# Designing a nanobody against a Microbacterium DUF1905 protein

The target is a DUF1905 domain-containing protein from Microbacterium.

Target sequence: MQIEFESAVTRWEKRVDDWFFATMPEEISLEIRELPAPQRGFGSLRVRARIGSSLWSTSIFFDGVAFVLPLKKAIRDAQGITEGDVVLVDLDIIDL

Starting nanobody, numbered sequentially along the chain: QVQLQESGGGLVQAGGSLRLSCAASGSTSNIVATGWYRQAPGKLRELVAAIIYLGITMYADSVKGRFTISRDNAKNTVYLQMNSLKAEDTAVYYCNAQALIDGDLEHYWGQGTQVTVSS

Here is the predicted structure of the unmutated complex.
């Protein structure tokens, strides 16, 4: 299943190495949660993600409201992404 | 590496209570979420309750108002208080933790603890 969305990048503060996420729209997230999928905890799903020229494999997980896509440092550095930036995300959801 | 140890399962009468514990050990600093799943014979494993790093809690509709998830960060332990137990709550209960390490999601499961609710 392929989807595309825009998201403002959010930050979860930690003691070391904060986490950064792009949030899938809530309506699409709730529809995806209703689909048959492998049980990997918190409805997590393996994806192939793309932002600009960067393409990588990761997982999305449900945070209680919507699915969130982790943005690892290598991708943020390659694309010049910081907290609050709006990114266009293409996901290929492999588990669906 | 994260290891999870469940405790507190057992046999209980309908209307009774149990408290499950999930103690995490090892590399616990990157745990992004901890929760409880349950699986009854012949059924799919289902989410019961979860607590996210920022403190957001989630509950299955079937347990809302009866079960409470909580966290003690000093002990790296998550609790599930199960009240007003019903026969339908009979299942093996599994602790699950997700760790997020440099954008990669790692999943850890406990071995499970049996909860049996008799009438």
């Amino acid at each position: 299943m392929q989807i595309e969305f825009e998201s403002a990048v959010t930050r979860w503060e930690k003691r070391v190495d904060d986490w950064f996420f792009a949030t899938m729209p809530e309506e699409i997230s709730l529809e995806i949660r209703e689909l048959p999928a492998p049980q990997r905890g918190f409805g997590s799903l393996r994806v192939r993600a793309r932002i600009g020229s960067s393409l990588w494999s990761t997982s999305i997980f449900f945070d209680g409201v919507a699915f969130v896509l982790p943005l690892k440092k290598a991708i943020r550095d390659a694309q010049g992404i910081t907290e609050g930036d709006v990114v266009l995300v293409d996901l290929d959801i492999i588990d669906l | 590496q994260v290891q999870l140890q469940e405790s507190g399962g057992g046999l209980v009468q309908a209307g009774g209570s149990l408290r499950l514990s999930c103690a995490a050990s090892g590399s616990t600093s990157n745990i992004v979420a901890t929760g409880w799943y349950r699986q009854a014979p012949g059924k799919l494993r289902e989410l019961v309750a979860a607590i996210i790093y920022l403190g957001i809690t989630m509950y299955a509709d079937s347990v809302k108002g009866r079960f409470t998830i909580s966290r003690d960060n000093a002990k790296n332990t998550v609790y599930l208080q199960m009240n007003s137990l019903k026969a339908e709550d009979t299942a093996v209960y599994y602790c699950n933790a997700q760790a997020l390490i440099d954008g990669d999601l790692e999943h850890y499961w406990g071995q499970g603890t049996q909860v049996t609710v008799s009438s």

Every structure and outcome here comes from computational prediction, and none has been measured.

## 1. Leu100 to Met and Gly103 to Leu

Both swaps are in the binder's CDR3. Leu100 rests against target Trp19, Phe21 and Pro70, and its backbone hydrogen-bonds to Trp19. The backbone of Gly103 bonds to target Thr58.

The predicted interaction is far weaker than that of the starting design, which remains the baseline. No reliable binding pose emerges. Methionine may fit the aromatic patch poorly, or leucine may restrict a loop that relies on glycine's flexibility.

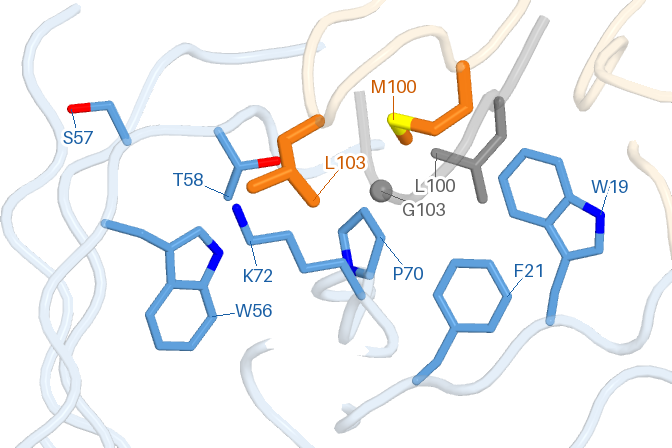
Leu100 to Met and Gly103 to Leu near target Trp19, Phe21, Thr58 and Pro70, with old side chains gray, new ones orange and target residues blue. In every panel, a dashed line is a polar contact in that particular model; the description keeps to bonds found in a majority of the models.

## 2. Ala33 to Pro and Asn96 to Asp

Ala33 in CDR1 lies against target Phe42, while Asn96 in CDR3 only grazes target Gly41 and Phe42.

This pair is predicted to impair binding severely and is dropped. Again the binder cannot be placed with confidence. Proline could distort the backbone, and aspartate could bury a charge beside a hydrophobic ring, but their effects cannot be separated.

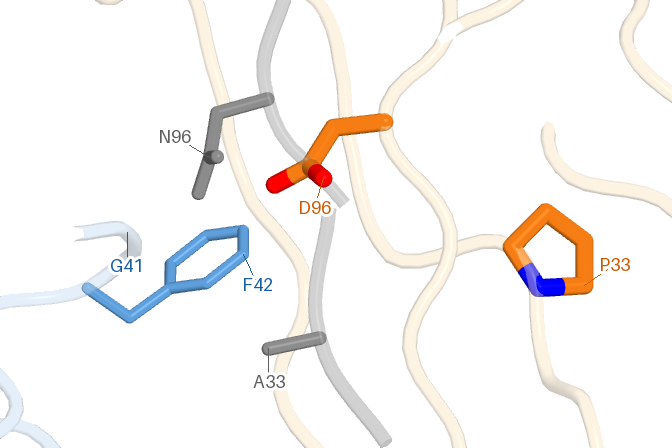
Ala33 to Pro and Asn96 to Asp, with target Gly41 and Phe42.

## 3. Asp102 to Tyr and Gly103 to Leu

In CDR3, Asp102 lightly brushes target Lys72 and Lys73, and Gly103 makes its backbone bond to target Thr58.

When these swaps enter the baseline, predicted binding weakens, so neither is kept. Tyr102 finds no lasting partner, and Leu103 leans on target Lys72 in place of the Thr58 bond. Binder Leu100 also loses its backbone bond to target Trp19. The loop may have shifted, and removing an acid near two lysines could add to the cost.

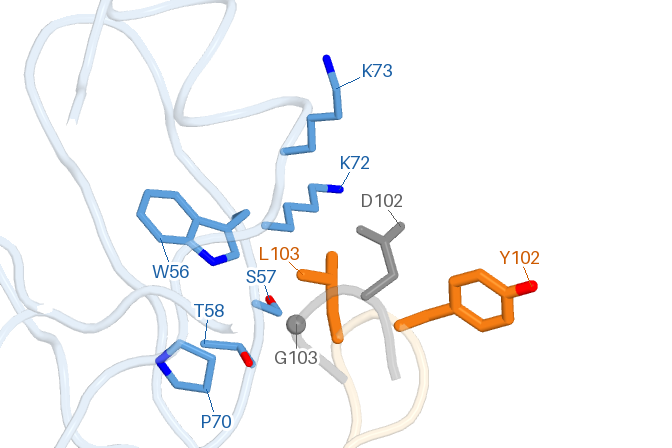
Asp102 to Tyr and Gly103 to Leu, with target Thr58, Lys72 and Lys73.

## 4. Ser29 to Asp and His107 to Glu

Ser29 in CDR1 hardly reaches target Lys14. His107 in CDR3 contacts target Gly41 and hydrogen-bonds to Ser44 and the Arg40 backbone.

With both swaps made, the binder is expected to bind better, and this variant becomes the baseline. Asp29 forms salt bridges with target Lys14 and Arg15, plus a backbone bond to Lys14. Glu107 lies along target Arg40 and bonds to the Gly41 backbone, while framework residues Tyr37 and Leu47 pick up target Gln39. Each acid sits beside a basic target loop, so charge complementarity is a plausible cause, though neither swap can claim the gain alone.

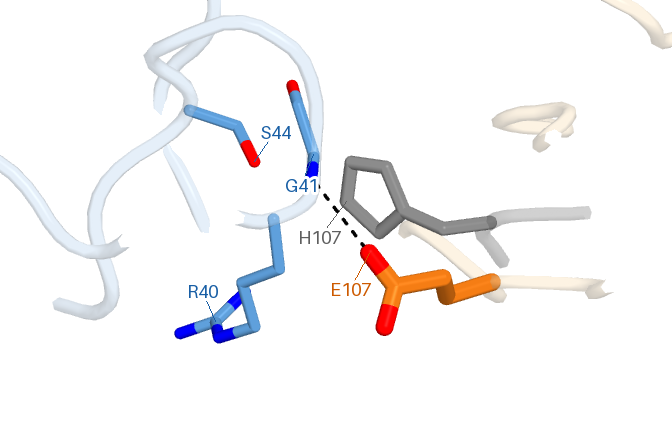
His107 to Glu, with target Arg40, Gly41 and Ser44.

## 5. Leu54 to Lys

Leu54 in CDR2 makes only glancing contact with target Asp63.

In silico, this swap looks like a wash, and Leu54 stays. Lys54 forms a salt bridge with target Asp63 and rests on Trp12, but the framework loses its contacts with target Gln39. These changes may cancel, and an exposed salt bridge often adds little because water already satisfies both charges.

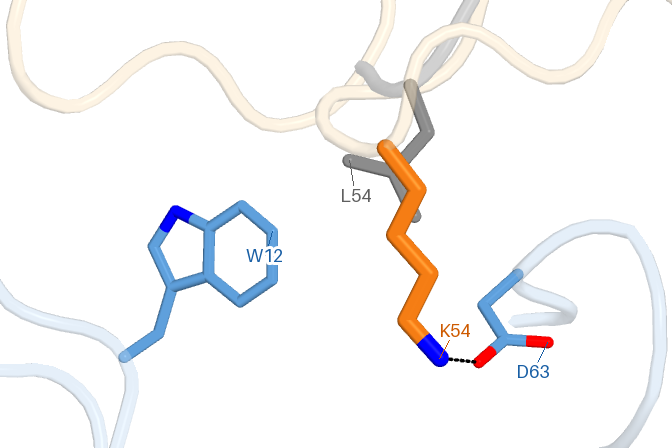
Leu54 to Lys, with target Trp12 and Asp63.

## 6. Ala33 to Ile

Ala33 in CDR1 meets target Phe42 with just a methyl group.

The variant keeps about the predicted strength of the baseline and is not adopted. Ile33 contacts target Gly43 instead of Phe42, and the framework again releases target Gln39. The larger side chain seems to be accommodated here without finding extra hydrophobic surface.

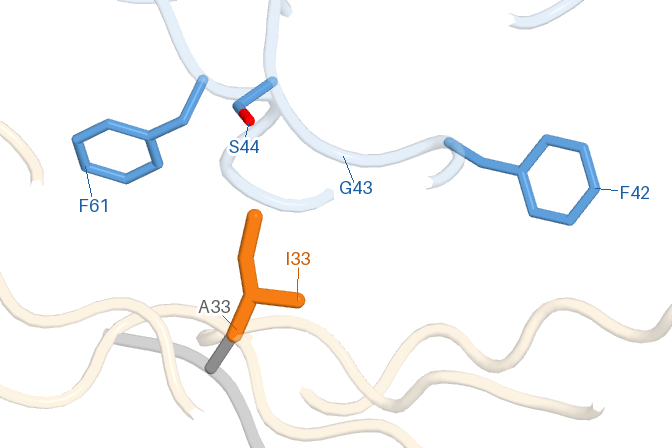
Ala33 to Ile, with target Phe42, Gly43 and Phe61.

## 7. Asp29 to Ser and Gln98 to Arg

Asp29 pairs with target Lys14 and Arg15, while Gln98 in CDR3 sits against target Gly41 and Phe42.

Together these swaps are predicted to impair binding, so the baseline stands. Ser29 gives up the salt bridges. Arg98 keeps glutamine's neighbors and adds hydrogen bonds to target Ser44 and the Gly41 backbone, but binder Tyr37 loses target Gln39 and Arg40. Both swaps make the binder more positive beside basic loops, which may outweigh the new bonds.

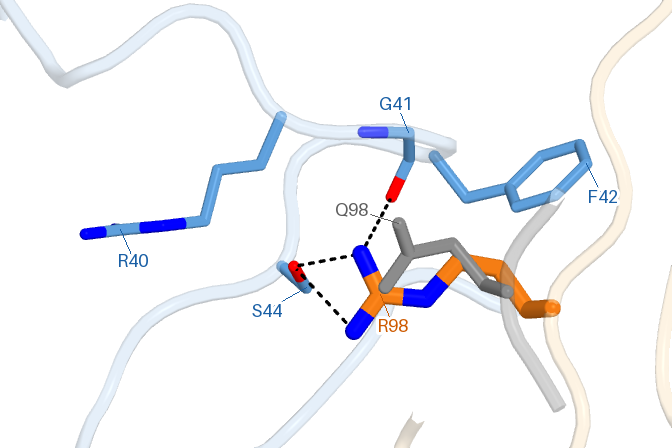
Gln98 to Arg, with target Arg40, Gly41, Phe42 and Ser44.

## 8. Asp29 to Glu

This swap lengthens the CDR1 acid that bridges to target Lys14 and Arg15.

Introducing it leaves predicted binding essentially unchanged, and Asp29 is retained. Glu29 only skims target Lys14 and Trp19, while binder Asn30 regains a hydrogen bond to Lys14. The salt bridges therefore look dispensable. Perhaps Asn30 compensates, or a nearby negative charge is enough.

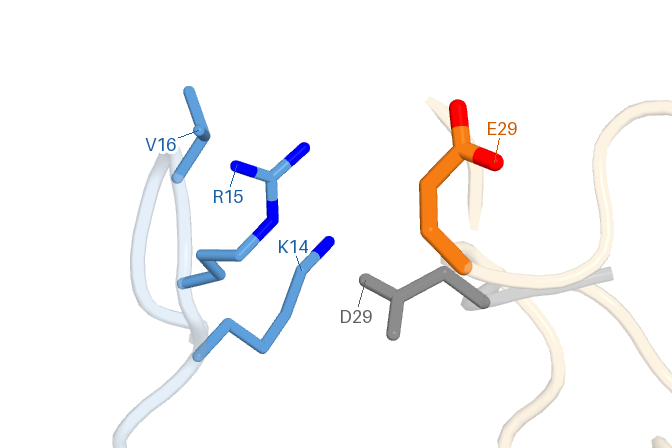
Asp29 to Glu, with target Lys14, Arg15 and Val16.

## 9. Leu100 to Lys

Leu100 in CDR3 nestles among target Trp19, Phe21 and Pro70.

With lysine there, the binder is expected to bind far worse, and the swap is rejected. The prediction yields no dependable pose. Because this is a single swap, it shows how sensitive position 100 is, probably because a charge is costly to bury in this nonpolar patch.

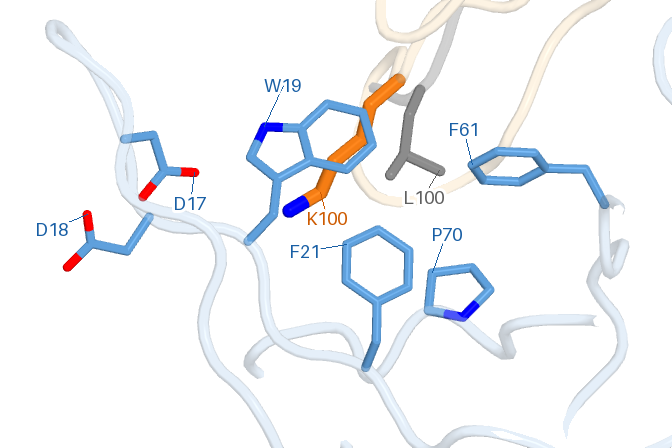
Leu100 to Lys, with target Trp19, Phe21, Phe61 and Pro70.

## 10. Asn30 to Met and Leu105 to Tyr

Asn30 in CDR1 now just brushes target Trp19. Leu105 in CDR3 covers target Ser59 and Phe61.

Computationally, this is a large downgrade, and both swaps are discarded. Met30 makes only faint contacts. Tyr105 keeps leucine's partners and adds target Pro70, but binder Glu107 loses its bond to target Gly41 and binder Tyr37 changes partners. The bulky ring may displace CDR3, although these contacts do not explain so large a drop.

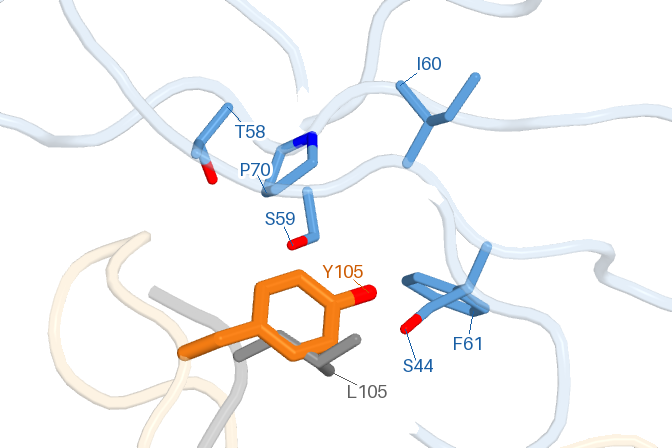
Leu105 to Tyr, with target Ser59, Phe61 and Pro70.

## 11. Ala33 to His and Leu100 to Val

Ala33 touches target Phe42, and Leu100 spans target Trp19, Phe21 and Pro70.

The modelled interaction loses strength against the baseline, which is kept. His33 adds target Phe61 and a bond to the Phe62 backbone, but binder Tyr37 loses its bond to the target Phe42 backbone. Val100 touches target Trp19 and Phe61 and no longer reaches Phe21 or Pro70. Valine may be too short, though histidine could share the blame.

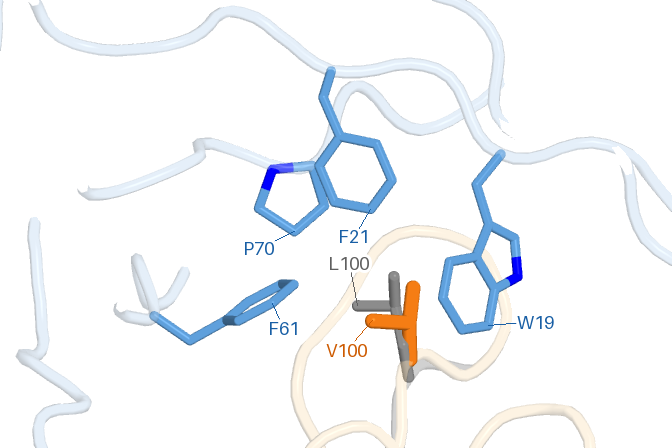
Leu100 to Val, with target Trp19, Phe21, Phe61 and Pro70.

## 12. Gly35 to Asn and Leu100 to Ile

Gly35 in CDR1 lies at the fringe of target Phe42, and Leu100 occupies its patch on target Trp19, Phe21 and Pro70.

These swaps impair predicted binding and are not carried forward. Ile100 keeps all of leucine's partners, Asn35 has no stable target contact, and binder Tyr37 loses target Gln39 and Arg40. The cause is unclear: isoleucine's branching may fit less well, or asparagine may crowd the space that glycine leaves open.

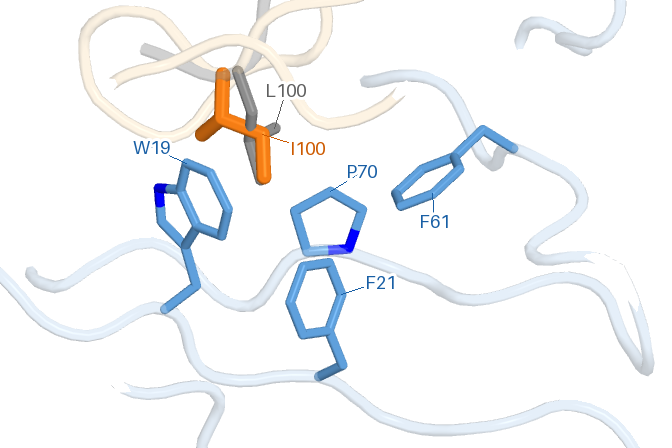
Leu100 to Ile, with target Trp19, Phe21 and Pro70.

## 13. Tyr53 to Phe

Tyr53 in CDR2 rests against target Trp12 and Trp19, and the swap removes only its hydroxyl.

When it is introduced, predicted binding weakens, so tyrosine stays. Phe53 keeps both tryptophans and adds target Phe61. The framework loses target Gln39, but that also happens in neutral variants. The hydroxyl appears to matter, though the contacts do not show why.

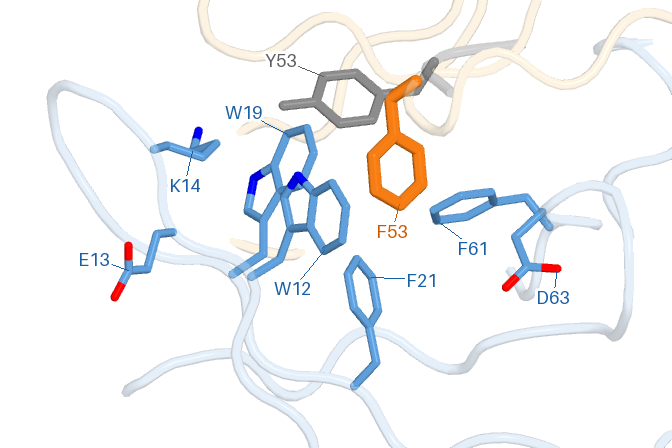
Tyr53 to Phe, with target Trp12, Trp19 and Phe61.

## 14. Ile52 to Thr and Gln98 to Leu

Ile52 in CDR2 makes marginal contact with target Phe62 and Asp63. Gln98 lies against target Gly41 and Phe42.

If both swaps are made, the binder is predicted to bind better, and this variant is the new baseline. Thr52 sits against target Asp63 and hydrogen-bonds to its backbone. Leu98 touches both target Phe42 and Phe61, and binder Tyr53 extends to target Phe21 and Phe61. Each swap plausibly suits its surroundings, a hydroxyl by a polar loop and a hydrocarbon by aromatic rings, but their contributions are not separable.

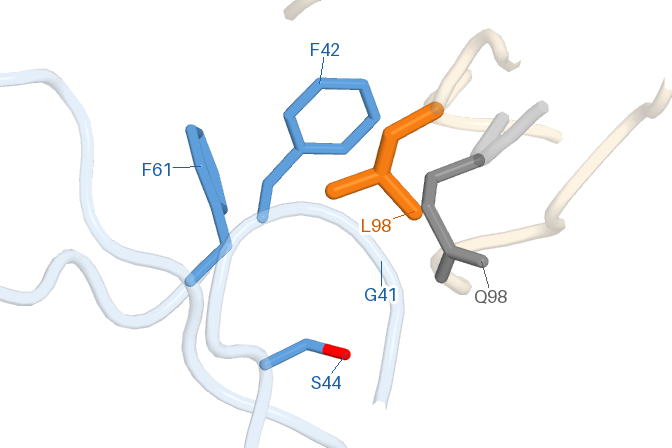
Gln98 to Leu, with target Gly41, Phe42 and Phe61.

## 15. Asp29 to Ser and Leu98 to Arg

Asp29 now lies against target Arg15 and bonds to its backbone, while Leu98 contacts target Phe42 and Phe61.

The computed result is a downgrade, and the baseline holds. Ser29 loses target Arg15, Arg98 only skirts target Arg40, Phe42 and Ser44, and binder Asn96 leaves target Phe42. As in variant 7, the added positive charge may be unwelcome, and here hydrophobic contact is lost too.

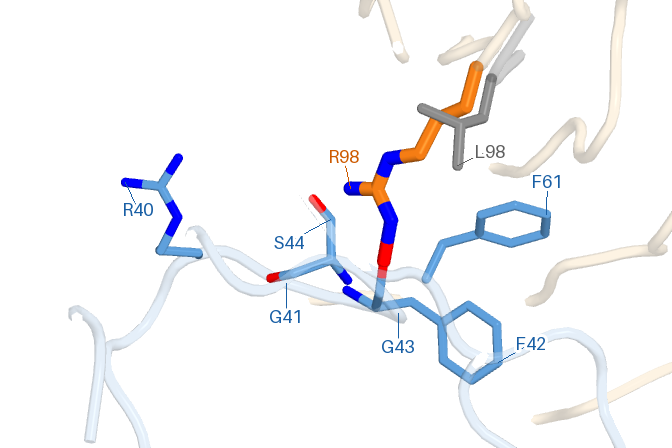
Leu98 to Arg, with target Arg40, Phe42, Ser44 and Phe61.

## 16. Ala33 to Ile

Ala33 still touches target Phe42, now in a baseline carrying Thr52 and Leu98.

The predicted interaction gains strength, and the swap is kept. Ile33 contacts both target Phe42 and Phe61, and framework Tyr37 and Leu47 close against Phe42. The same swap is neutral in variant 6, so its value depends on context. Leu98 may help arrange a hydrophobic cluster that isoleucine can complete.

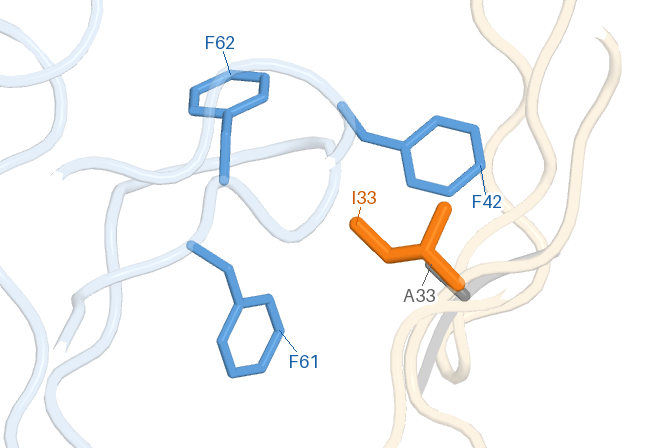
Ala33 to Ile, with target Phe42, Phe61 and Phe62.

## The final design and what the predictions favor

Variant 16 is the best overall, with a confidently modelled interface and far stronger predicted binding than the start. It carries Ser29 to Asp, Ala33 to Ile, Ile52 to Thr, Gln98 to Leu and His107 to Glu.

Final sequence: QVQLQESGGGLVQAGGSLRLSCAASGSTDNIVITGWYRQAPGKLRELVAAITYLGITMYADSVKGRFTISRDNAKNTVYLQMNSLKAEDTAVYYCNALALIDGDLEEYWGQGTQVTVSS

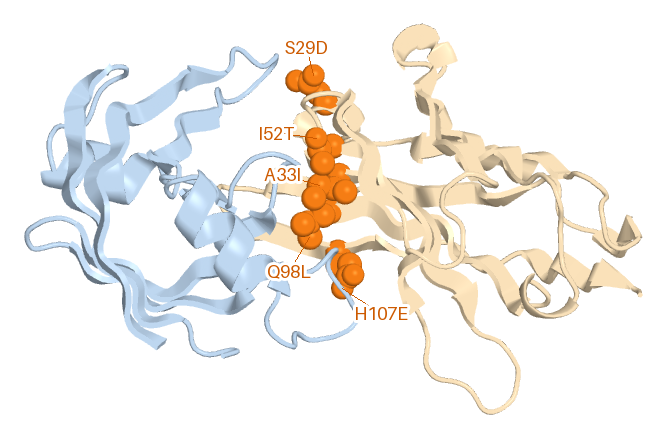
The whole final complex, with the target pale blue, the binder pale orange and side chains that differ from the start as orange spheres.

The predictions favor hydrophobic cover for the target's aromatic residues. Binder Ile33 and Leu98 share target Phe42 and Phe61, supported by framework Tyr37 and Leu47 at Phe42 and by Leu105 at Phe61. Binder position 100 does best as leucine against target Trp19, Phe21 and Pro70, and position 53 prefers tyrosine to phenylalanine beside target Trp12 and Trp19.

Around this core, they favor acids at binder positions 29 and 107, near the target's Lys14–Arg15 and Arg40 loops, and a small polar residue at 52 beside target Asp63.

They argue most clearly against lysine at binder position 100. Arginine at 98, proline at 33, leucine at 103 and tyrosine at 105 also look risky, although each appears only alongside another swap.